Fitting a nanobody to a YacP-like NYN domain protein

How does a binder grip a surface that mixes charge with grease? On the target, a bacterial YacP-like NYN domain protein, acidic side chains line a helix beside basic ones and small hydrophobic patches. Burying a charge costs it its water, so a binder must offer polar partners while fitting the nonpolar surfaces closely. All structures and binding effects here, however plausible, are computed predictions rather than measurements.

Target sequence: MVKYIVDGHNTINSIPDYIYILEKNYPNCLERIIDDCENYSLKKKIKIHLIFDGNQPFQIPQTNKDLNIFFSGNQKDADTIIIEKAKSMKNAIIITNDKDLRRQIVSFGCKYLSPDEFYDLIISKNKKTSKSNELNAKKTGLSIQEAHWWKKEMLKEINKKEKK

Starting nanobody: QVQLVESVGGLVQPGDSLRLSCAASGPTPRPYYMAWFRQVPGKEREFVSHISAAGFTKYADSVEGRFTISRDSAKRTVYLQMNTLAPEDTAAYYCAARDRFVDEPPPPGNWDSWGQGTLVTVSS

Predicted complex (target, then binder):
Amino acid sequence: MVKYIVDGHNTINSIPDYIYILEKNYPNCLERIIDDCENYSLKKKIKIHLIFDGNQPFQIPQTNKDLNIFFSGNQKDADTIIIEKAKSMKNAIIITNDKDLRRQIVSFGCKYLSPDEFYDLIISKNKKTSKSNELNAKKTGLSIQEAHWWKKEMLKEINKKEKK
Amino acid sequence: QVQLVESVGGLVQPGDSLRLSCAASGPTPRPYYMAWFRQVPGKEREFVSHISAAGFTKYADSVEGRFTISRDSAKRTVYLQMNTLAPEDTAAYYCAARDRFVDEPPPPGNWDSWGQGTLVTVSS
Repeated sequence: MVKYIVDGHNTINSIPDYIYILEKNYPNCLERIIDDCENYSLKKKIKIHLIFDGNQPFQIPQTNKDLNIFFSGNQKDADTIIIEKAKSMKNAIIITNDKDLRRQIVSFGCKYLSPDEFYDLIISKNKKTSKSNELNAKKTGLSIQEAHWWKKEMLKEINKKEKK
Repeated sequence: QVQLVESVGGLVQPGDSLRLSCAASGPTPRPYYMAWFRQVPGKEREFVSHISAAGFTKYADSVEGRFTISRDSAKRTVYLQMNTLAPEDTAAYYCAARDRFVDEPPPPGNWDSWGQGTLVTVSS
């Protein structure tokens, strides 16, 4: 039974770590989110559908049976695929910040999480409660956490301008 | 902590092939980002190849086209198939593992676990 249906590009554009990679190399960003989902699906033994807009840009290695990756192609968009899956997989949790999509999938009885909440799940280790890490970071200018925060704030400003 | 055990290397002739393996063991049976490095005495370890959790591969320019990294179906053993070996490939080969992928292979200091190394000698 599919646990998560992930709005791929929406998630990339919501997460400072992914935005940082995206700005340097789009293929590497896709590889990174695919790797993160693969590792999480194997770790938790859960099924994930990862949905992207557009055509597949490069060969993707065969992932494990629990991670399925979908590209919408030229005739559909990712939202259409997500809605179709949400109707047939009502126990799945939809990962997206898109408010219109959230409204639609809730009308089918589906639940959602934000990309931020999902990212915390998939990278979660001992630093989920990062109290000790804050006190140990002393050397370089921005900590990794501070760099994440700055990237995220910049994305919020961009999204506000785009009116979407 | 992941423990890494490399296969025995070998002494081969120029033009020969050799396959190295690295078996990962530890408390969590999940795929790691795994890499091969090599080191000639007196020089720093240099990157050879890596394979990500999902199976994406990267190669150093000096070995691309000759070396192939792969992983078994259980995702716990990686292989380095080395074809068309030359004397400049003589080195200690080290397996490395990391829990998370980064967008470029990190330098040797940023890998979480290392094997003990295995010597590959290409003599003439």

Numbering runs sequentially along each chain rather than by an antibody scheme. Edits are always to the nanobody, whose binding loops are CDR1, CDR2 and CDR3. The starting design is the first running best.

Q: A53 in CDR2 grazes target D35, E38 and N39. Imagine a mutant differing only by A53V. How would its predicted affinity compare with the running best?

A: It is lower, and the edit is dropped. No reliable pose emerges, so the cause is unclear.

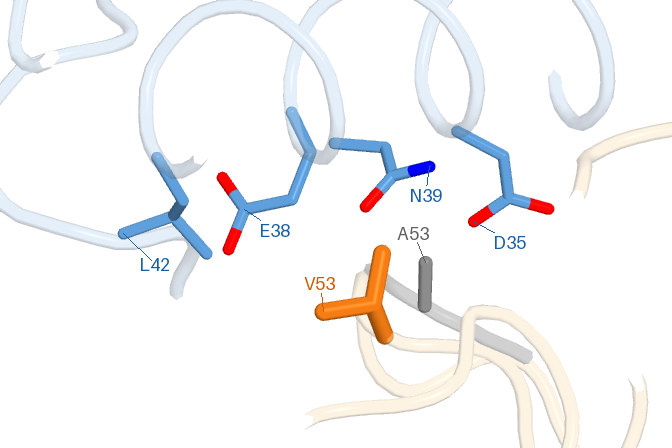
A53V overlaid on the earlier pose near target D35, E38 and N39, with the old side chain gray, the new one orange and target residues blue. Here and below, any dashes link polar atoms that lie close in one sampled model; the text follows the consensus of the predictions, so the two can differ.

Q: In CDR2, S52 and the A54 backbone hydrogen-bond to target D35, while F56 packs against target E31, I34, F58, I60 and P61. How does S52H, A54R, F56R compare?

A: It falls short in predicted affinity, with no dependable pose. Three bulky polar residues may disrupt a close fit, though none can be singled out.

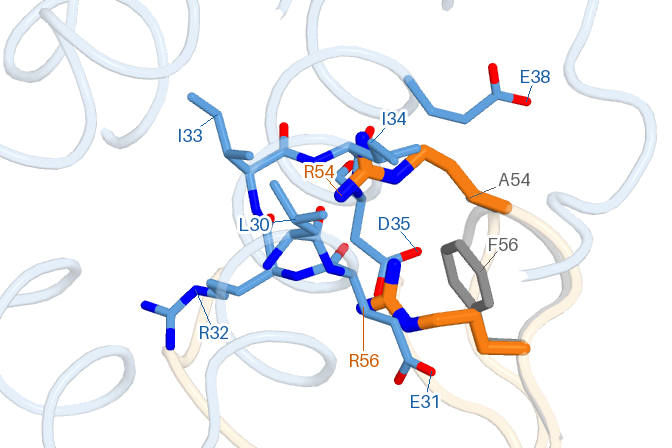
A54R and F56R overlaid on the earlier pose near target E31, I34 and D35.

Q: F56 covers that largely hydrophobic patch, K58 in CDR2 brushes target N28, and F101 in CDR3 packs on target R32 and bonds to it through the backbone. Does F56M, K58T, F101K outperform the running best?

A: No, it is predicted to underperform, and its placement is uncertain. Losing two aromatic rings may cost packing.

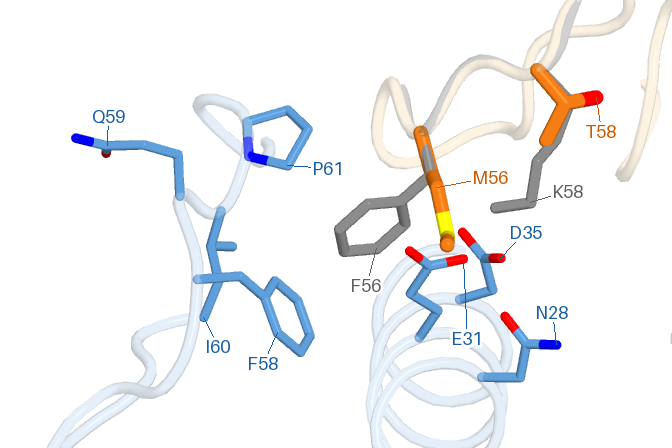
F56M and K58T overlaid on the earlier pose near target N28, F58 and P61.

Q: P29 in CDR1 has no steady contact, K58 and F101 sit by target N28 and R32, and D103 in CDR3 rests on target I21. Is P29S, K58R, F101W, D103N a stronger or weaker binder?

A: Stronger in the prediction, so it becomes the running best. In a shifted pose, R58 hydrogen-bonds to target N28 and forms a salt bridge with E31. W101 packs on target R32 and D35, N103 bonds to target E31, and S29 skims target L42. Nanobody K75 also pairs with target E38. Better pairing with the acids plausibly helps, but the four edits cannot be separated.

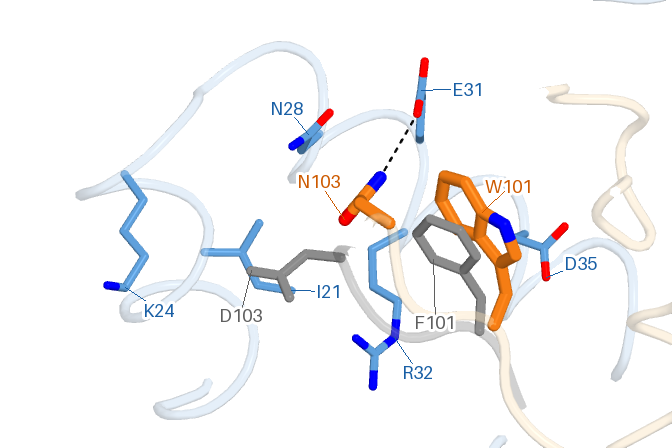
D103N and F101W near target N28, E31, R32 and D35.

Q: Y32 in CDR1 has no steady contact, the A53 backbone now bonds to target D35, F56 covers its patch, and R58 holds target N28 and E31. What affinity would you expect from Y32H, A53R, F56Y, R58Q?

A: Far lower predicted affinity, without a trustworthy pose. Glutamine cannot keep the salt bridge, and arginine may crowd position 53.

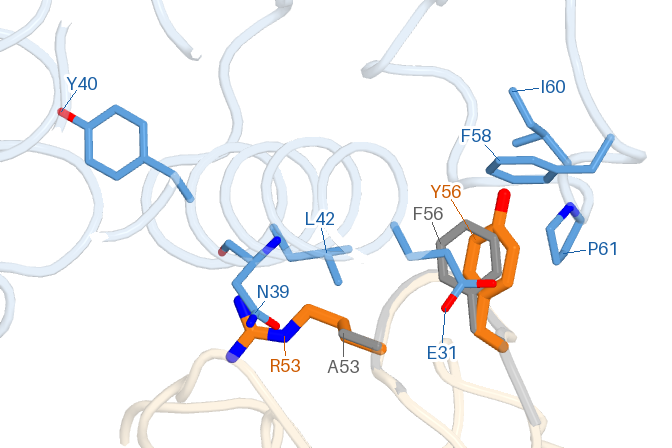
F56Y and A53R overlaid on the earlier pose near target E31, N39 and F58.

Q: With A53 bonding to target D35 through its backbone, how does A53V compare with the present running best?

A: It far outperforms it in the prediction and is kept. V53 packs on target D35, E38 and N39. The pose shifts, and nanobody Y32 now packs on target D35 and hydrogen-bonds to D36, while nanobody R100 escapes the like charge of target R32. The same edit lost ground in the starting design, so its value seems to depend on the intervening edits.

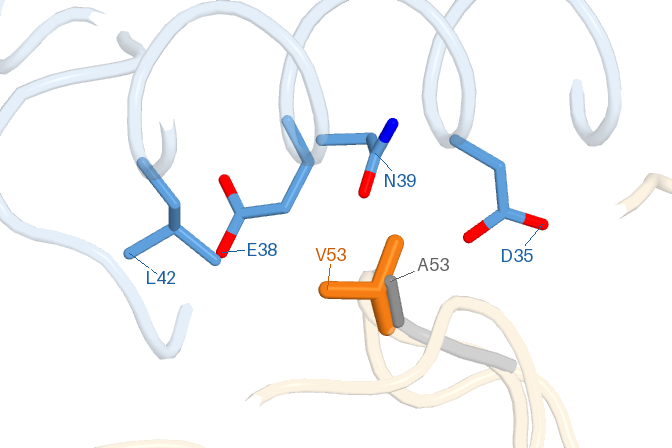
A53V near target D35, E38 and N39, with the old binder laid onto the new pose.

Q: Y32 packs on target D35 and N39 and bonds to D36 and its backbone. Does Y32K outperform the running best?

A: No, its predicted binding is far weaker. The pose moves, and K32 touches only target N39. A positive charge looks apt beside acids, but apparently cannot replace the ring and hydroxyl.

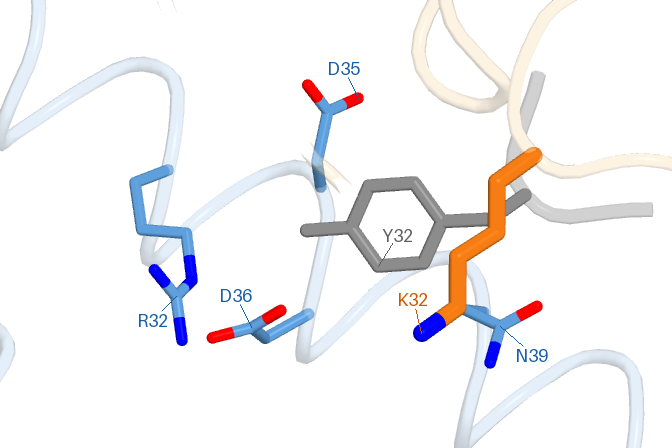
Y32K near target R32, D35, D36 and N39.

Q: A54 packs on target I34, D35 and E38, with a backbone bond to D35. Is A54S stronger or weaker?

A: Much weaker, as modelled. S54 adds hydrogen bonds to target D35 and E38 but leaves I34. The pose shifts, nanobody Y32 loses target D35 and D36, and nanobody R100 nears target R32 again. The new bonds seem to cost more elsewhere than they return.

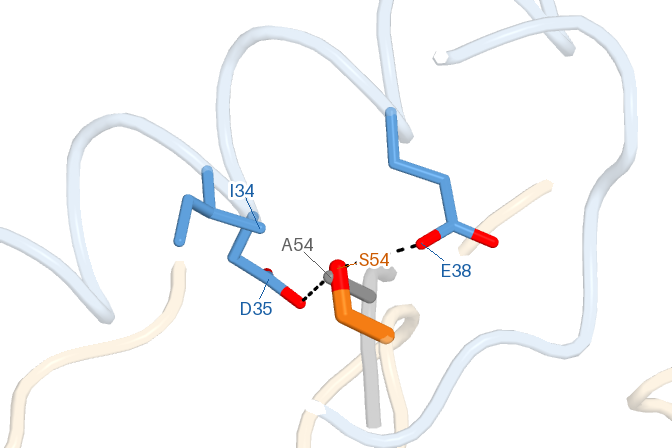
A54S near target I34, D35 and E38.

Q: S29 has no steady contact, Y32 and V53 sit around target D35 and N39, and W101 packs on target I21 and R32. How would S29P, Y32K, V53G, W101F change affinity?

A: Predicted affinity falls steeply, and no pose is convincing. Y32K is costly alone and may suffice to explain this.

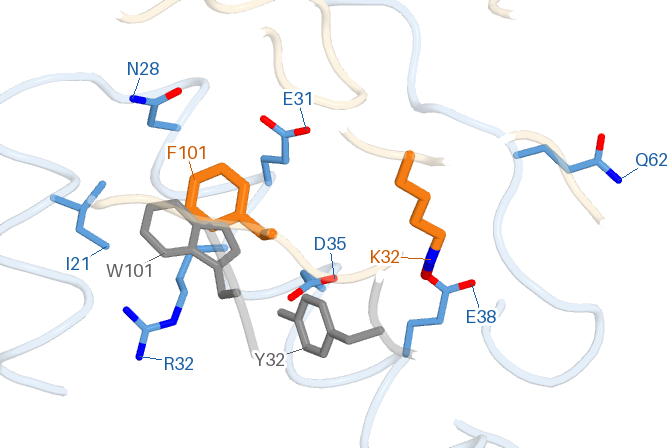
W101F and Y32K near target I21, R32 and D35.

Q: N103 hydrogen-bonds to target N28. How does N103E compare with the running best?

A: It comes out ahead in predicted affinity and is carried forward. E103 only grazes target N28, while a pose shift brings nanobody R30 onto target L42. These contacts do not clearly explain the gain.

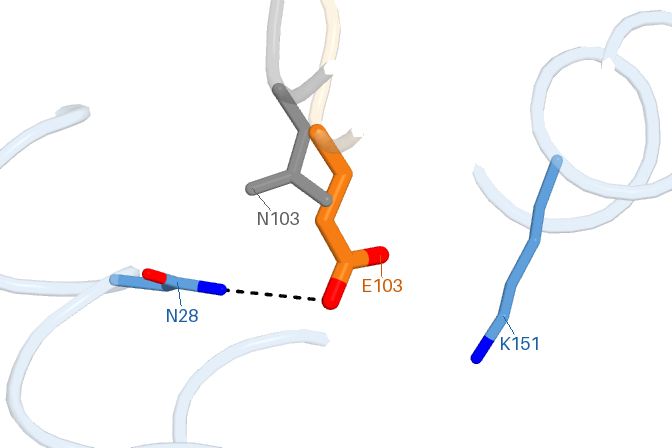
N103E near target N28 and K151.

Q: R30 in CDR1 packs on target L42, while P106 and P107 in CDR3 have no steady contacts. Does R30L, P106S, P107S outperform the running best?

A: Yes, it is predicted to, and all three edits stay. L30 just brushes target N39, neither serine holds the target, and nanobody K75 loses target E38 and L42 as the pose shifts. The contacts offer no explanation, though removing prolines might let CDR3 settle differently.

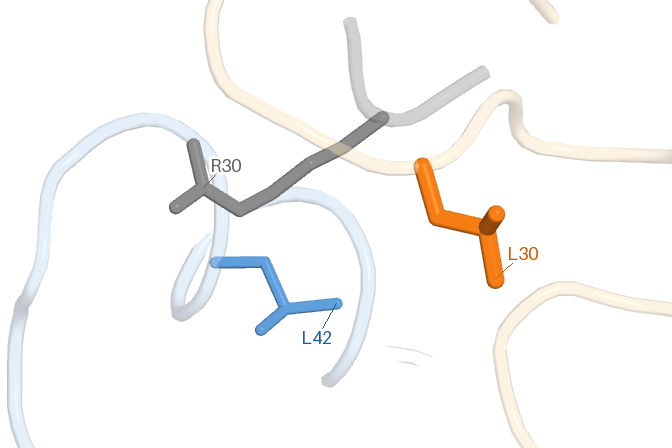
R30L near target L42.

Q: F56 now packs on target E31, I34, D35, F58, I60 and P61. Is F56W stronger or weaker?

A: Far weaker by prediction. W56 loses target I34 and D35, and in the shifted pose nanobody Y32 loses its packing on target D35 and N39 and a bond to D36. The larger ring probably seats poorly and displaces the binder.

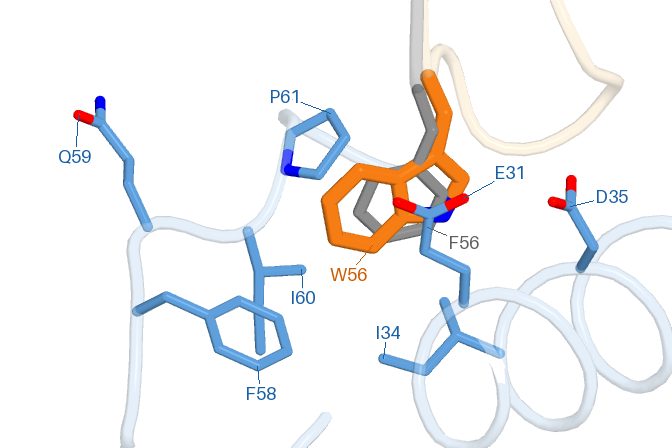
F56W near target I34, D35, F58 and P61.

Q: L30 brushes target N39, Y32 bonds to target D36, S52 to target D35, and R58 to target N28 and E31. What would L30V, Y32L, S52P, R58N do to affinity?

A: The computed affinity is far lower. The binder adopts a different pose, where V30 skims target L42 and the other three make no steady contact. Removing three polar anchors together is the likely cause.

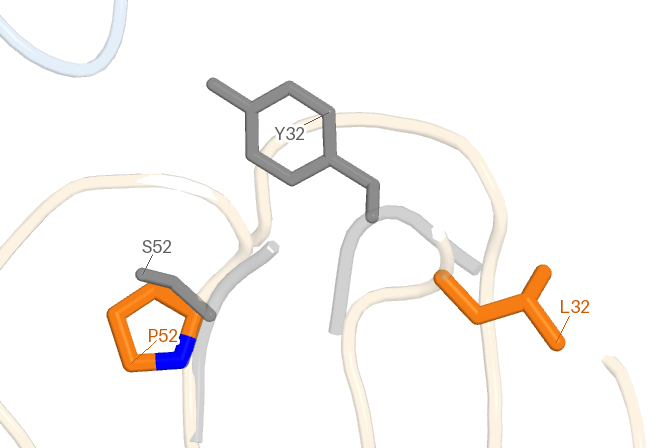
Y32L and S52P, with the old binder laid onto the new pose and no target residue close enough to draw.

Q: V53 packs on target D35, E38 and N39, while R98 and N110 in CDR3 make no steady contact. How does V53S, R98S, N110G compare?

A: It falls far short in the prediction. S53 trades that packing for a hydrogen bond to target N39, and nanobody F56 loses target D35. Lost packing may be responsible, although the CDR3 edits, still out of contact, could alter loop shape.

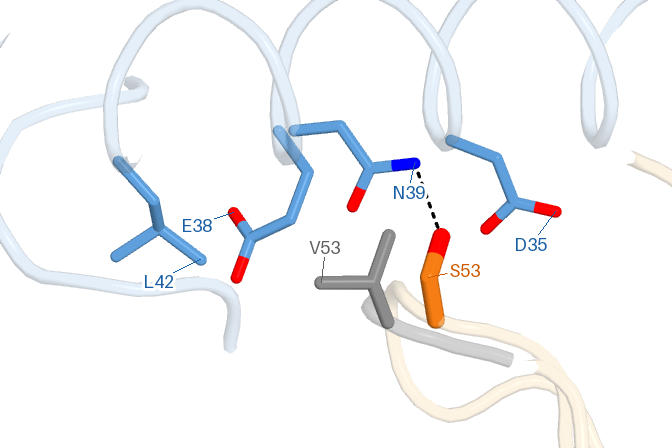
V53S near target D35, E38 and N39.

Q: V53, A54 and F56 all pack around target D35, and G55 lightly touches target D35 and P61. Does V53Y, A54H, G55F, F56H outperform the running best?

A: No, it is predicted to do far worse, with no reliable pose. This tight turn probably lacks room for so many rings.

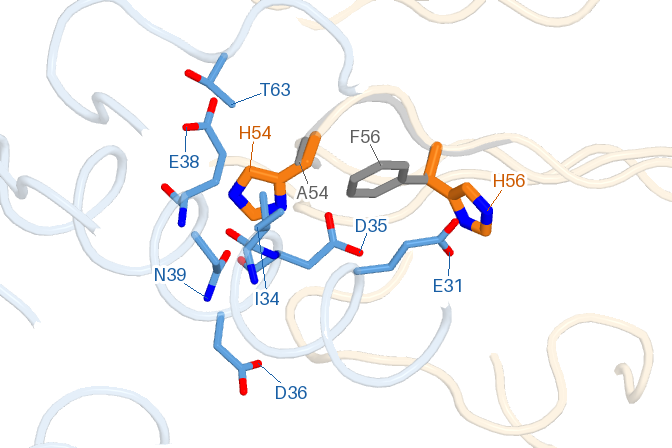
A54H and F56H overlaid on the earlier pose near target I34, D35 and E38.

Q: Y32 bonds to target D36 and S52 to target D35, while G109 in CDR3 has no steady contact. Is Y32H, S52A, G109L stronger or weaker?

A: Much weaker in the model. The pose shifts, H32 engages only target N39, A52 hardly reaches target D35, and L109 stays out of contact. Losing both hydroxyls that serve the aspartates is a plausible reason.

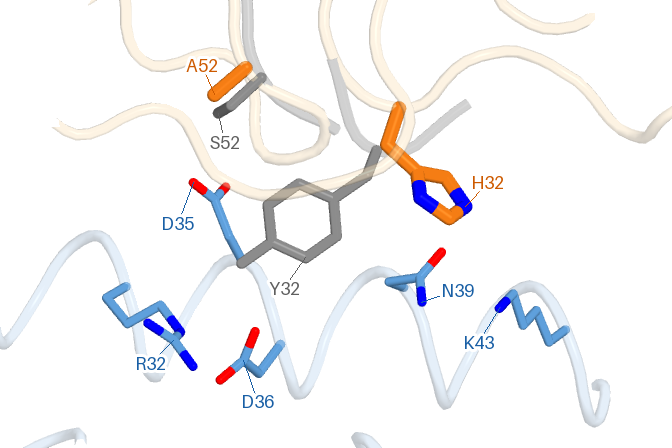
Y32H and S52A near target D35, D36 and N39.

Q: S29 now packs on target L42 and K43, S52 and V53 meet target D35, and R58 pairs with target E31. How would S29Y, S52K, V53K, R58H fare?

A: Its predicted affinity is far lower. K52 takes over target N28 and E31, H58 bonds to target E31, K53 contacts target D35 and N39, and Y29 loses contact. The shift also pulls nanobody Y32 from its contacts, which the added charges apparently cannot offset.

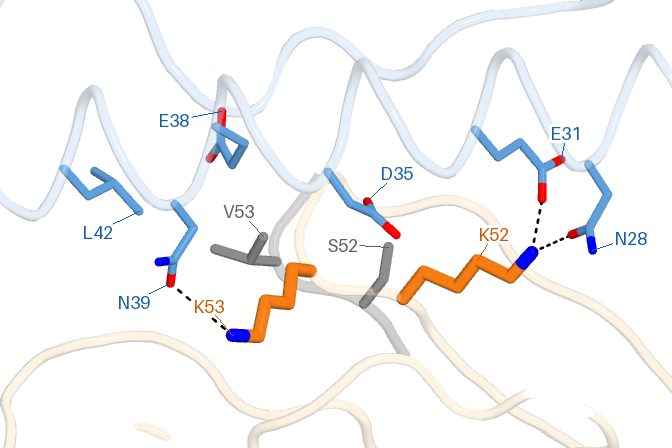
V53K and S52K near target N28, E31, D35 and N39.

Q: S52 bonds to target D35, R58 holds target N28 and E31, and D99 in CDR3 grazes target K43. How does S52E, R58Q, D99N compare?

A: It trails far behind in predicted binding, and its pose is uncertain. E52 would likely repel target D35, while Q58 forfeits the salt bridge.

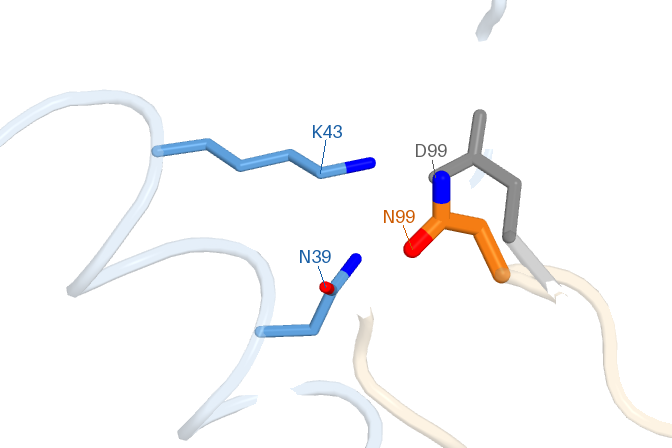
D99N overlaid on the earlier pose near target N39 and K43.

The overall best carries P29S, R30L, A53V, K58R, F101W, D103E, P106S and P107S. It is predicted to bind far better than the start, with a confidently modelled interface.

Final nanobody: QVQLVESVGGLVQPGDSLRLSCAASGPTSLPYYMAWFRQVPGKEREFVSHISVAGFTRYADSVEGRFTISRDSAKRTVYLQMNTLAPEDTAAYYCAARDRWVEEPSSPGNWDSWGQGTLVTVSS

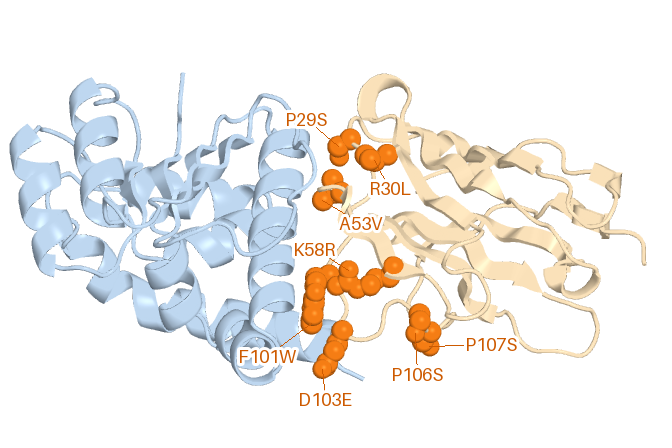
The final complex, with the target pale blue, the binder pale orange and side chains differing from the start as orange spheres.

What does this target want? The predictions favor a close fit around target D35: on the nanobody, tyrosine at 32 reaching target D36, a small hydroxyl at 52, valine at 53 once the surrounding residues suit it, alanine at 54, and phenylalanine at 56 over the hydrophobic patch.

At the edges, they favor arginine at 58 for target N28 and E31, tryptophan at 101 on target I21 and R32, and serine at 29 against target L42 and K43, though these arrived together. Glutamate at 103 is also favored, and in the final model it hydrogen-bonds to target Y20 and pairs with K24.

The predictions argue against crowding CDR2, trading snug packing for extra hydrogen bonds, or adding positive charge merely because the helix is acidic. Above all, they disfavor edits that pull nanobody Y32 away from target D35 and D36.